# Side-chain changes in a minibinder for the phospholipase A2 zeta C2 domain

Target, the C2 domain of human cytosolic phospholipase A2 zeta: EKRGPLWRHWRRETYPYYDLQVKVLRATNIRGTDLLSKADCYVQLWLPTASPSPAQTRIVANCSDPEWNETFHYQIHGAVKNVLELTLYDKDILGSDQLSLLLFDLRSLKCGQPHKHTF

Starting minibinder, 64 residues: EEVESGGRPLRIIATARPAVPSPGQRRRVERFAKAAVYRRLRRPEEISPEEIEEFYRALRALDQ

Backbone model:
Amino acid sequence: EKRGPLWRHWRRETYPYYDLQVKVLRATNIRGTDLLSKADCYVQLWLPTASPSPAQTRIVANCSDPEWNETFHYQIHGAVKNVLELTLYDKDILGSDQLSLLLFDLRSLKCGQPHKHTF
Amino acid sequence: EEVESGGRPLRIIATARPAVPSPGQRRRVERFAKAAVYRRLRRPEEISPEEIEEFYRALRALDQ
Repeated sequence: EKRGPLWRHWRRETYPYYDLQVKVLRATNIRGTDLLSKADCYVQLWLPTASPSPAQTRIVANCSDPEWNETFHYQIHGAVKNVLELTLYDKDILGSDQLSLLLFDLRSLKCGQPHKHTF
Repeated sequence: EEVESGGRPLRIIATARPAVPSPGQRRRVERFAKAAVYRRLRRPEEISPEEIEEFYRALRALDQ
């Protein structure tokens, strides 16, 4: 049976629980924090309603257009407001500099459909 | 702070599919969801009245 065409309120359809897959693809045109060097970028992911702590991608060194293609999995409850926090960091010798904080409200997803999103 | 200027797009693919969790998985998801809601309610001056109502509605649903 094909997905129901009209009745796709995913909090109201079948179950309040969902398996979420987030694939972090790439970023483009990233400037490092120093004019003379490119960034050493990684993305930190945190979904507070589904996990106790953040996860992160690997670091792509010295690159303005990093490509990660890394997948993260969460189990979520549909009754709460699930907002995924993605933070782009530039790794330095002594720590990391935050380049951006991006928020993605999971209520924009349609059940079963891959959603490509650009921030 | 001005990261949206000049096209520094981060691209992701997100997919959510219905799940039937085991009892243990269900308890963990509910615990994390409740903890996150209670953390935000600890500082109610930082959230809007609409968000407060949404948080209480979520807590009631989690107890079902």

The site had two parts. The binder's strand, Leu10 to Pro18, made backbone hydrogen bonds with target Asp19 to Arg26 on one side and target Gly112 to Phe119 on the other. The binder's two helices covered a surface that included target Tyr17, Pro48 to Pro52, Gln75 to His77 and Val80.

Every structure and every gain, loss or tie described here was computed, not measured. Each mutant was made from the running best, initially the starting design, and compared with it.

## 1. P21M + E30M

P21M + E30M left predicted affinity about the same. In the binder's loop, Met21 kept proline's contact with target Tyr17, reached Gln75 and made a backbone hydrogen bond to Tyr15. In the first helix, Met30 gave up glutamate's hydrogen bond to target Tyr17. Gains and losses may have cancelled, but neither change was tested alone.

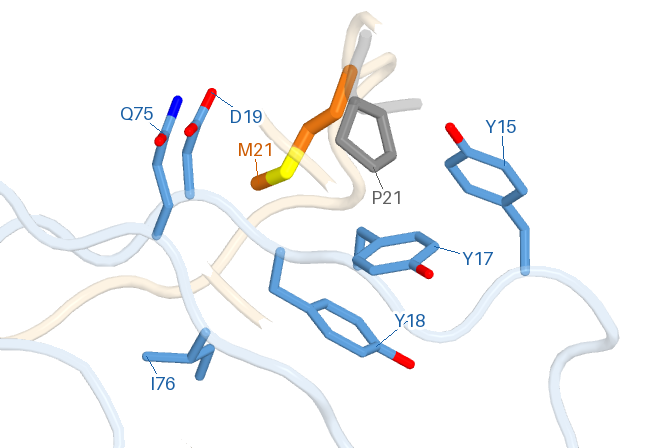
P21M, with the old side chain gray, the new one orange and target residues, including Tyr15, Tyr17 and Gln75, blue. In every panel, a dashed line is a polar contact in that particular model; the description keeps to bonds found in a majority of the models.

## 2. A19P

A19P was strongly disfavored by the calculation. Binder Ala19, just past the strand, had paired its backbone with target Tyr17 and rested against Tyr18 and Asp19. The mutant could not be placed reliably. Proline lacks an amide hydrogen and restricts the backbone, so it probably disrupted this pairing.

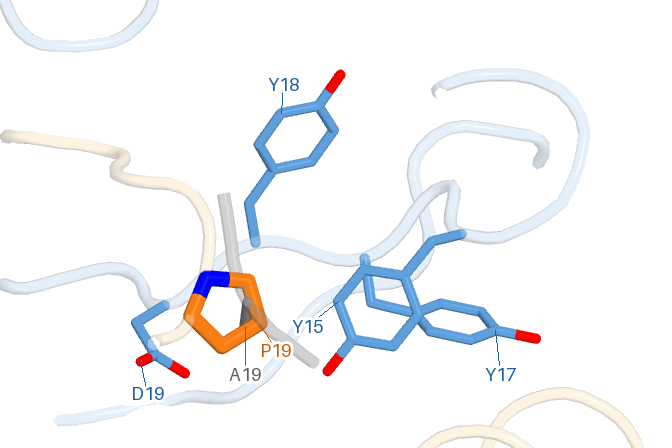
A19P beside target Tyr17, Tyr18 and Asp19.

## 3. P18M

The calculation was indifferent to P18M. At the end of the binder's strand, proline and methionine both touched target Cys111, and the longer side chain found no additional partner.

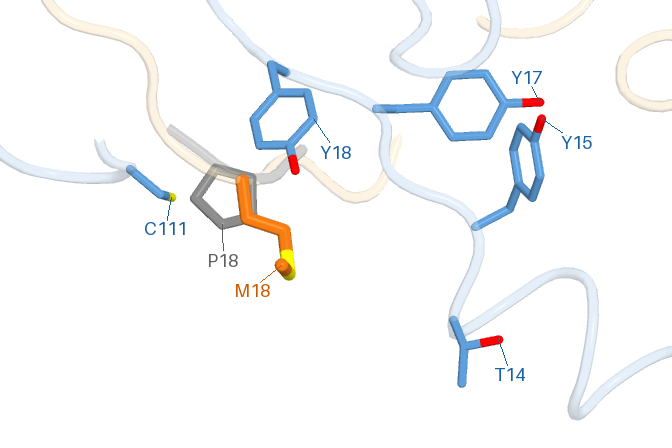
P18M with target Tyr17, Tyr18 and Cys111.

## 4. A33D

Predicted affinity was lower with A33D. In the binder's first helix, Ala33 had made a backbone hydrogen bond with target Thr49 and sat against Val80, whereas aspartate held no stable contact. A carboxylate is costly to strip of water, which may explain its poor fit beside a valine.

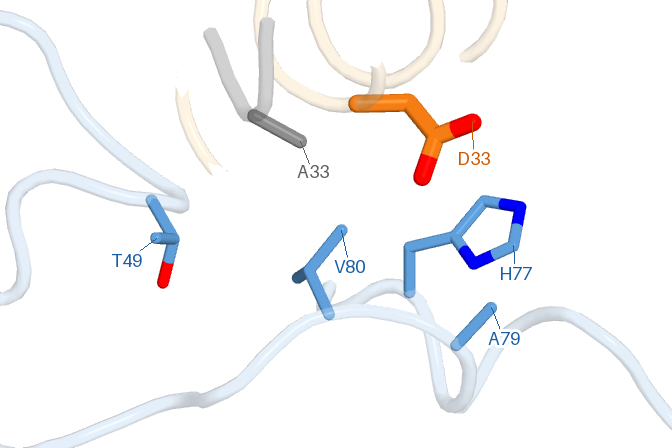
A33D near target Thr49, His77 and Val80.

## 5. A16V

A16V made little difference to predicted affinity. This binder strand position kept its backbone bond to target Gly112, and valine added packing against target Tyr18, Leu109 and Cys111. There appeared to be room for a branched side chain, but filling it brought no clear reward.

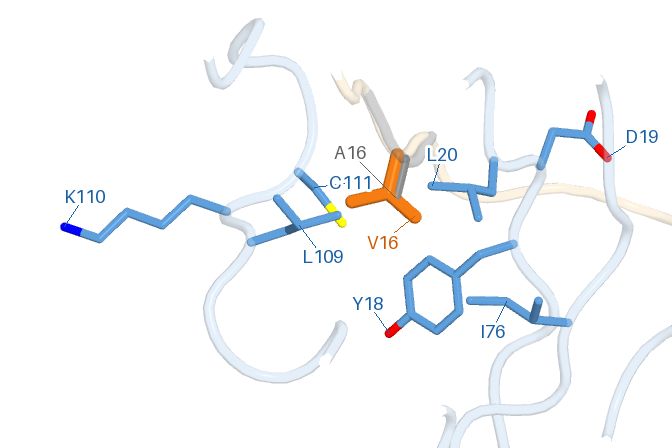
A16V among target Tyr18, Leu109 and Cys111.

## 6. V3T + R26F

The calculation disfavored V3T + R26F. Binder position 3 had no lasting target contact in either form. In the first helix, Phe26 still lay against target Tyr17 but could not replace arginine's hydrogen bond to it, and binder Ala33 lost its backbone bond to target Thr49. R26F was the likelier cause, although it was not isolated.

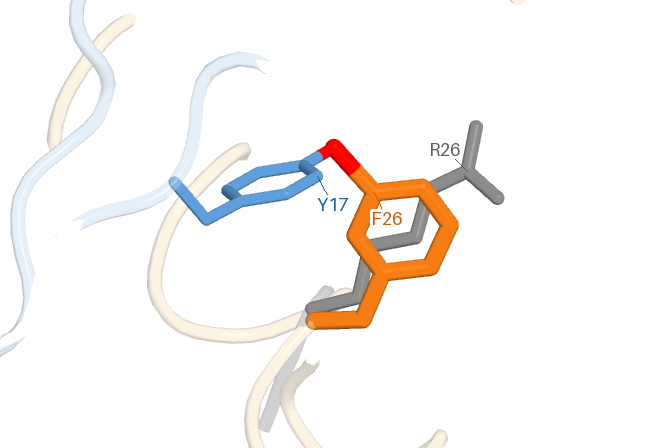
R26F beside target Tyr17.

## 7. E30R

E30R gave higher predicted affinity, and this mutant became the running best. In the binder's first helix, Glu30 had hydrogen-bonded to target Tyr17, while arginine only grazed Tyr17 and His77. Binder Ala19 gained packing against that same tyrosine. The charge reversal may have mattered, but these contacts did not clearly explain the gain.

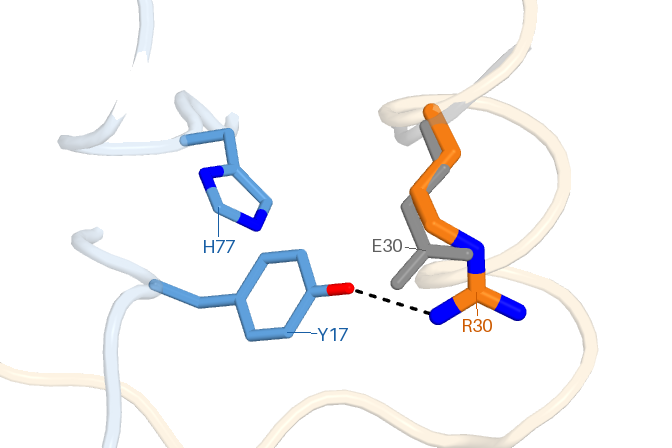
E30R with target Tyr17 and His77.

## 8. P21L + I47L

P21L + I47L was favored by the calculation, and both changes joined E30R in the running best. Binder Leu21 retained the contact with target Tyr17, reached Gln75 and formed a backbone hydrogen bond to Tyr15. Binder loop position 47 had no steady target partner before or after. The contacts pointed to Leu21, but the pair was never separated, and Met21 had made the same contacts in mutant 1 without a net gain.

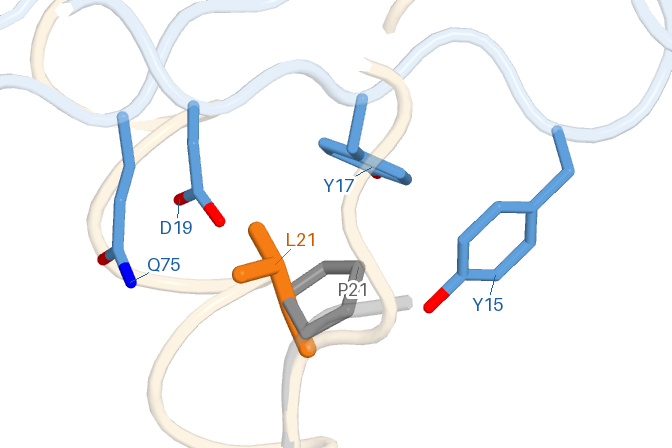
P21L near target Tyr15, Tyr17 and Gln75.

## 9. P9F + R11E

With P9F + R11E, predicted affinity was essentially unchanged. Binder Phe9, just before the strand, added packing against target Thr28 and Thr118. In the strand, Arg11 had sat near the like charges of target Arg26 and Lys116, and glutamate instead formed a salt bridge with that arginine. Both positions kept their backbone pairing. Losses elsewhere, including the bond from binder Leu21 to target Tyr15, may have offset the apparently better chemistry.

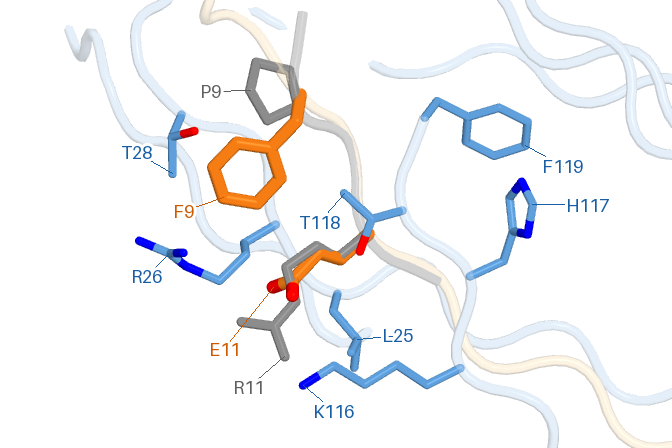
R11E and P9F with target Arg26, Thr28, Lys116 and Thr118.

## 10. V20W + L62F

V20W + L62F lowered predicted affinity. In the binder's loop, Trp20 settled against target Tyr15, which valine had only brushed. In the second helix, Leu62 had touched target His77 and Val80, but phenylalanine retained only His77. This mutant alone could not show which change was responsible.

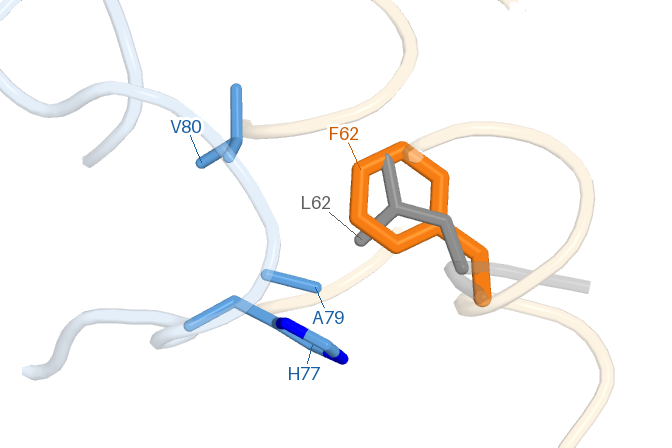
L62F near target His77, Ala79 and Val80.

## 11. E54M

E54M was neither favored nor disfavored by the calculation. Glu54, in the binder's second helix, had formed a salt bridge with target Arg107, and methionine leaned on target Lys81 instead. Either the bridge contributed little or the new packing compensated for it.

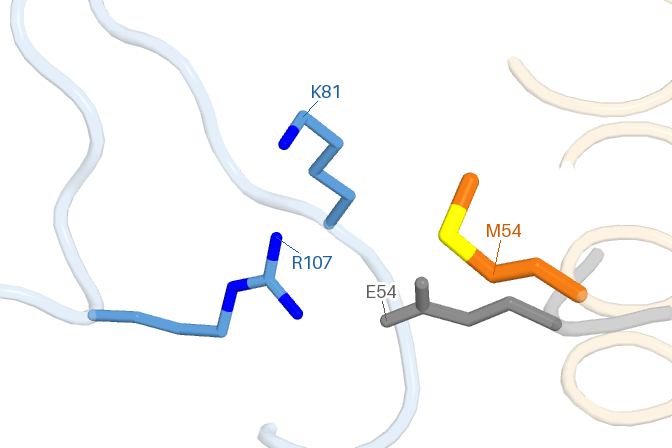
E54M with target Lys81 and Arg107.

## 12. T15Y

Predicted affinity held about level with T15Y. This binder strand position kept its backbone bond to target Gln21 and its packing against Gly112 and Pro114, while the ring also reached Gln113. The backbone probably mattered more here than the size of the side chain.

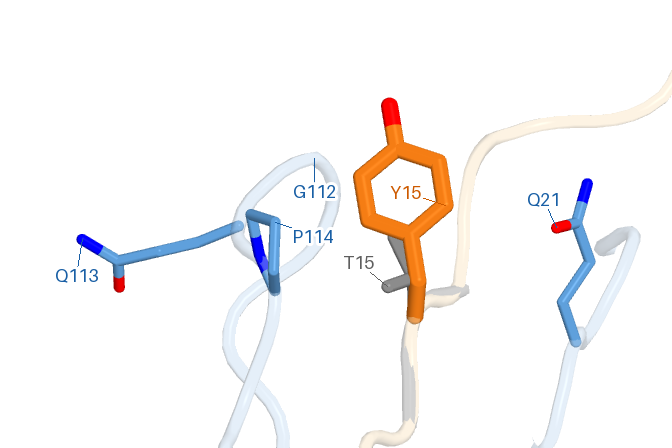
T15Y beside target Gln21, Gly112, Gln113 and Pro114.

## 13. V29L

V29L roughly tied with the running best in predicted affinity. Binder Val29, in the first helix, had nestled against target Tyr17, Gln75, Ile76 and His77. Leucine preserved these contacts and added target Ala50, suggesting room for a slightly larger aliphatic group.

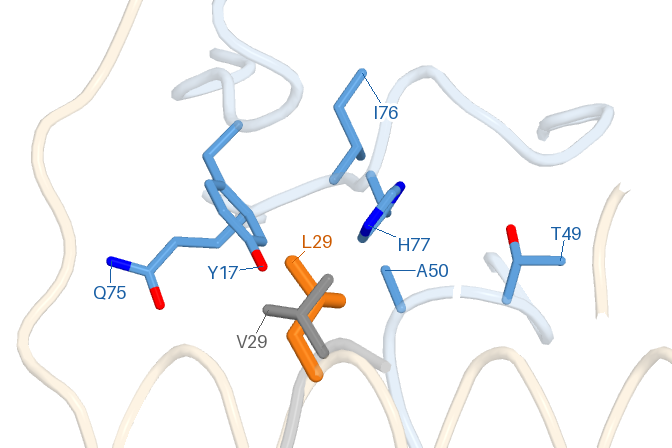
V29L among target Tyr17, Ala50, Gln75, Ile76 and His77.

## 14. L62F

On its own, L62F was disfavored by the calculation. This time binder Phe62 touched both target His77 and Val80, as leucine had, but binder Ala33 lost its contact with Val80. Both Phe62 mutants therefore lost some packing at that valine, suggesting that the rigid ring fitted poorly. L62F could account for the decline in mutant 10 without any harm from V20W.

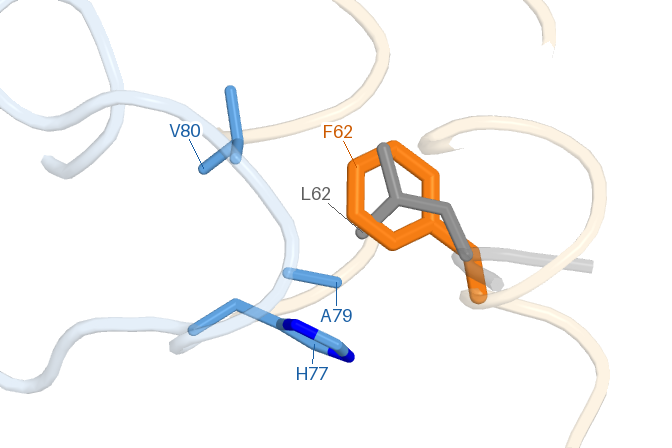
L62F with target His77, Ala79 and Val80.

## 15. A19Y + V29Y

Predicted affinity was much lower for A19Y + V29Y. Both binder positions kept their partners, with Tyr19 adding target Gln75 and Tyr29 a hydrogen bond to the backbone of target His77. However, binder Leu21 lost its hydrogen bond to target Tyr15, and binder Arg30 lost the one it made to target Tyr17 in the running best. The bulky rings may have displaced their neighbors, though neither could be blamed individually.

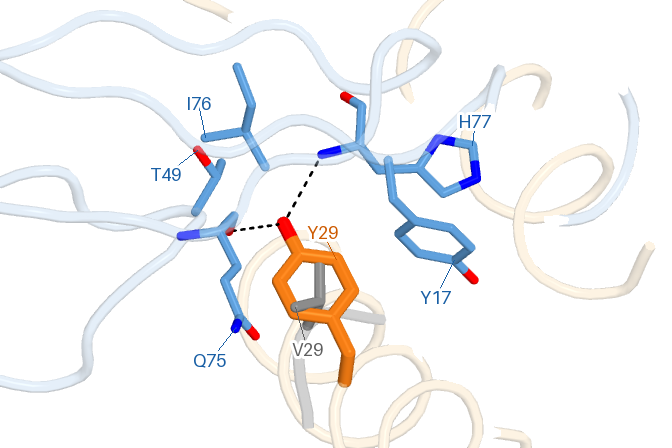
V29Y near target Tyr17, Gln75, Ile76 and His77.

## 16. L62Y

The calculation strongly disfavored L62Y. Like leucine, binder Tyr62 lay against target His77 and Val80, so the contacts did not explain the size of the drop. Taken with L62F, the result suggested that aromatic rings suited this spot poorly, perhaps with a further cost for burying a hydroxyl.

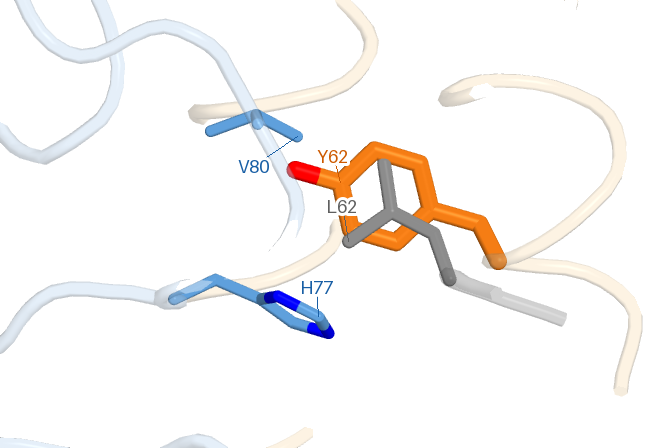
L62Y beside target His77 and Val80.

## 17. L10F

L10F had no appreciable effect on predicted affinity. Leu10, at the start of the binder's strand, had sat among target Val43, Leu86, Leu102 and Phe119. Phenylalanine kept these contacts and the backbone bond to Phe119, and also reached target Val24, Ala27 and Trp68. This hydrophobic pocket apparently accepted either shape.

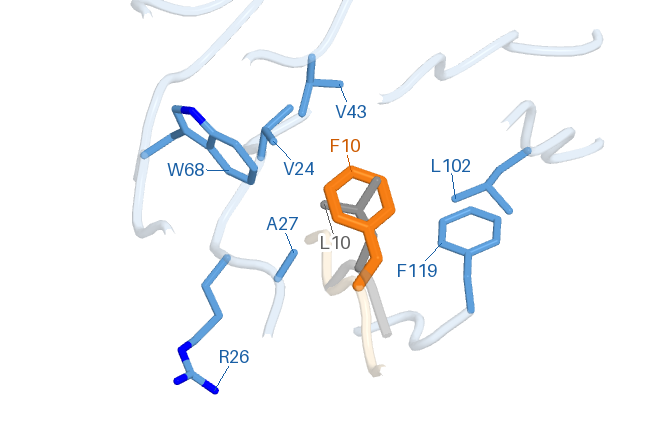
L10F among target Val24, Val43, Trp68, Leu102 and Phe119.

## The final design and the target's preferences

The best design overall was mutant 8, carrying P21L + E30R + I47L. Its predicted affinity was much higher than that of the start, and its interface was modelled with confidence.

Final sequence: EEVESGGRPLRIIATARPAVLSPGQRRRVRRFAKAAVYRRLRRPEELSPEEIEEFYRALRALDQ

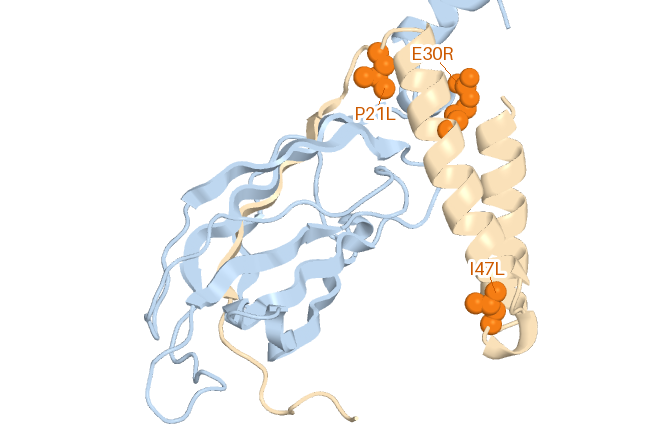
The whole final complex, with the target pale blue, the binder pale orange and side chains that differ from the start as orange spheres.

The predictions favored a binder whose backbone paired with the target from Pro9 to Ala19, with hydrophobic side chains at positions 10 and 12 facing target Leu86 and Phe119. Proline at binder position 19 was a change to avoid. Larger side chains at positions 10, 15, 16 and 18 were tolerated, but extra contacts alone did not raise predicted affinity.

Around target Tyr17, the favored binder combination was leucine at 21, tested only alongside Leu47, and arginines at 26 and 30. Against target His77 and Val80, the calculation preferred compact aliphatic binder residues: valine or leucine at 29, alanine at 33 and leucine at 62. It argued against aspartate at 33, aromatic rings at 62 and the pair of tyrosines at 19 and 29.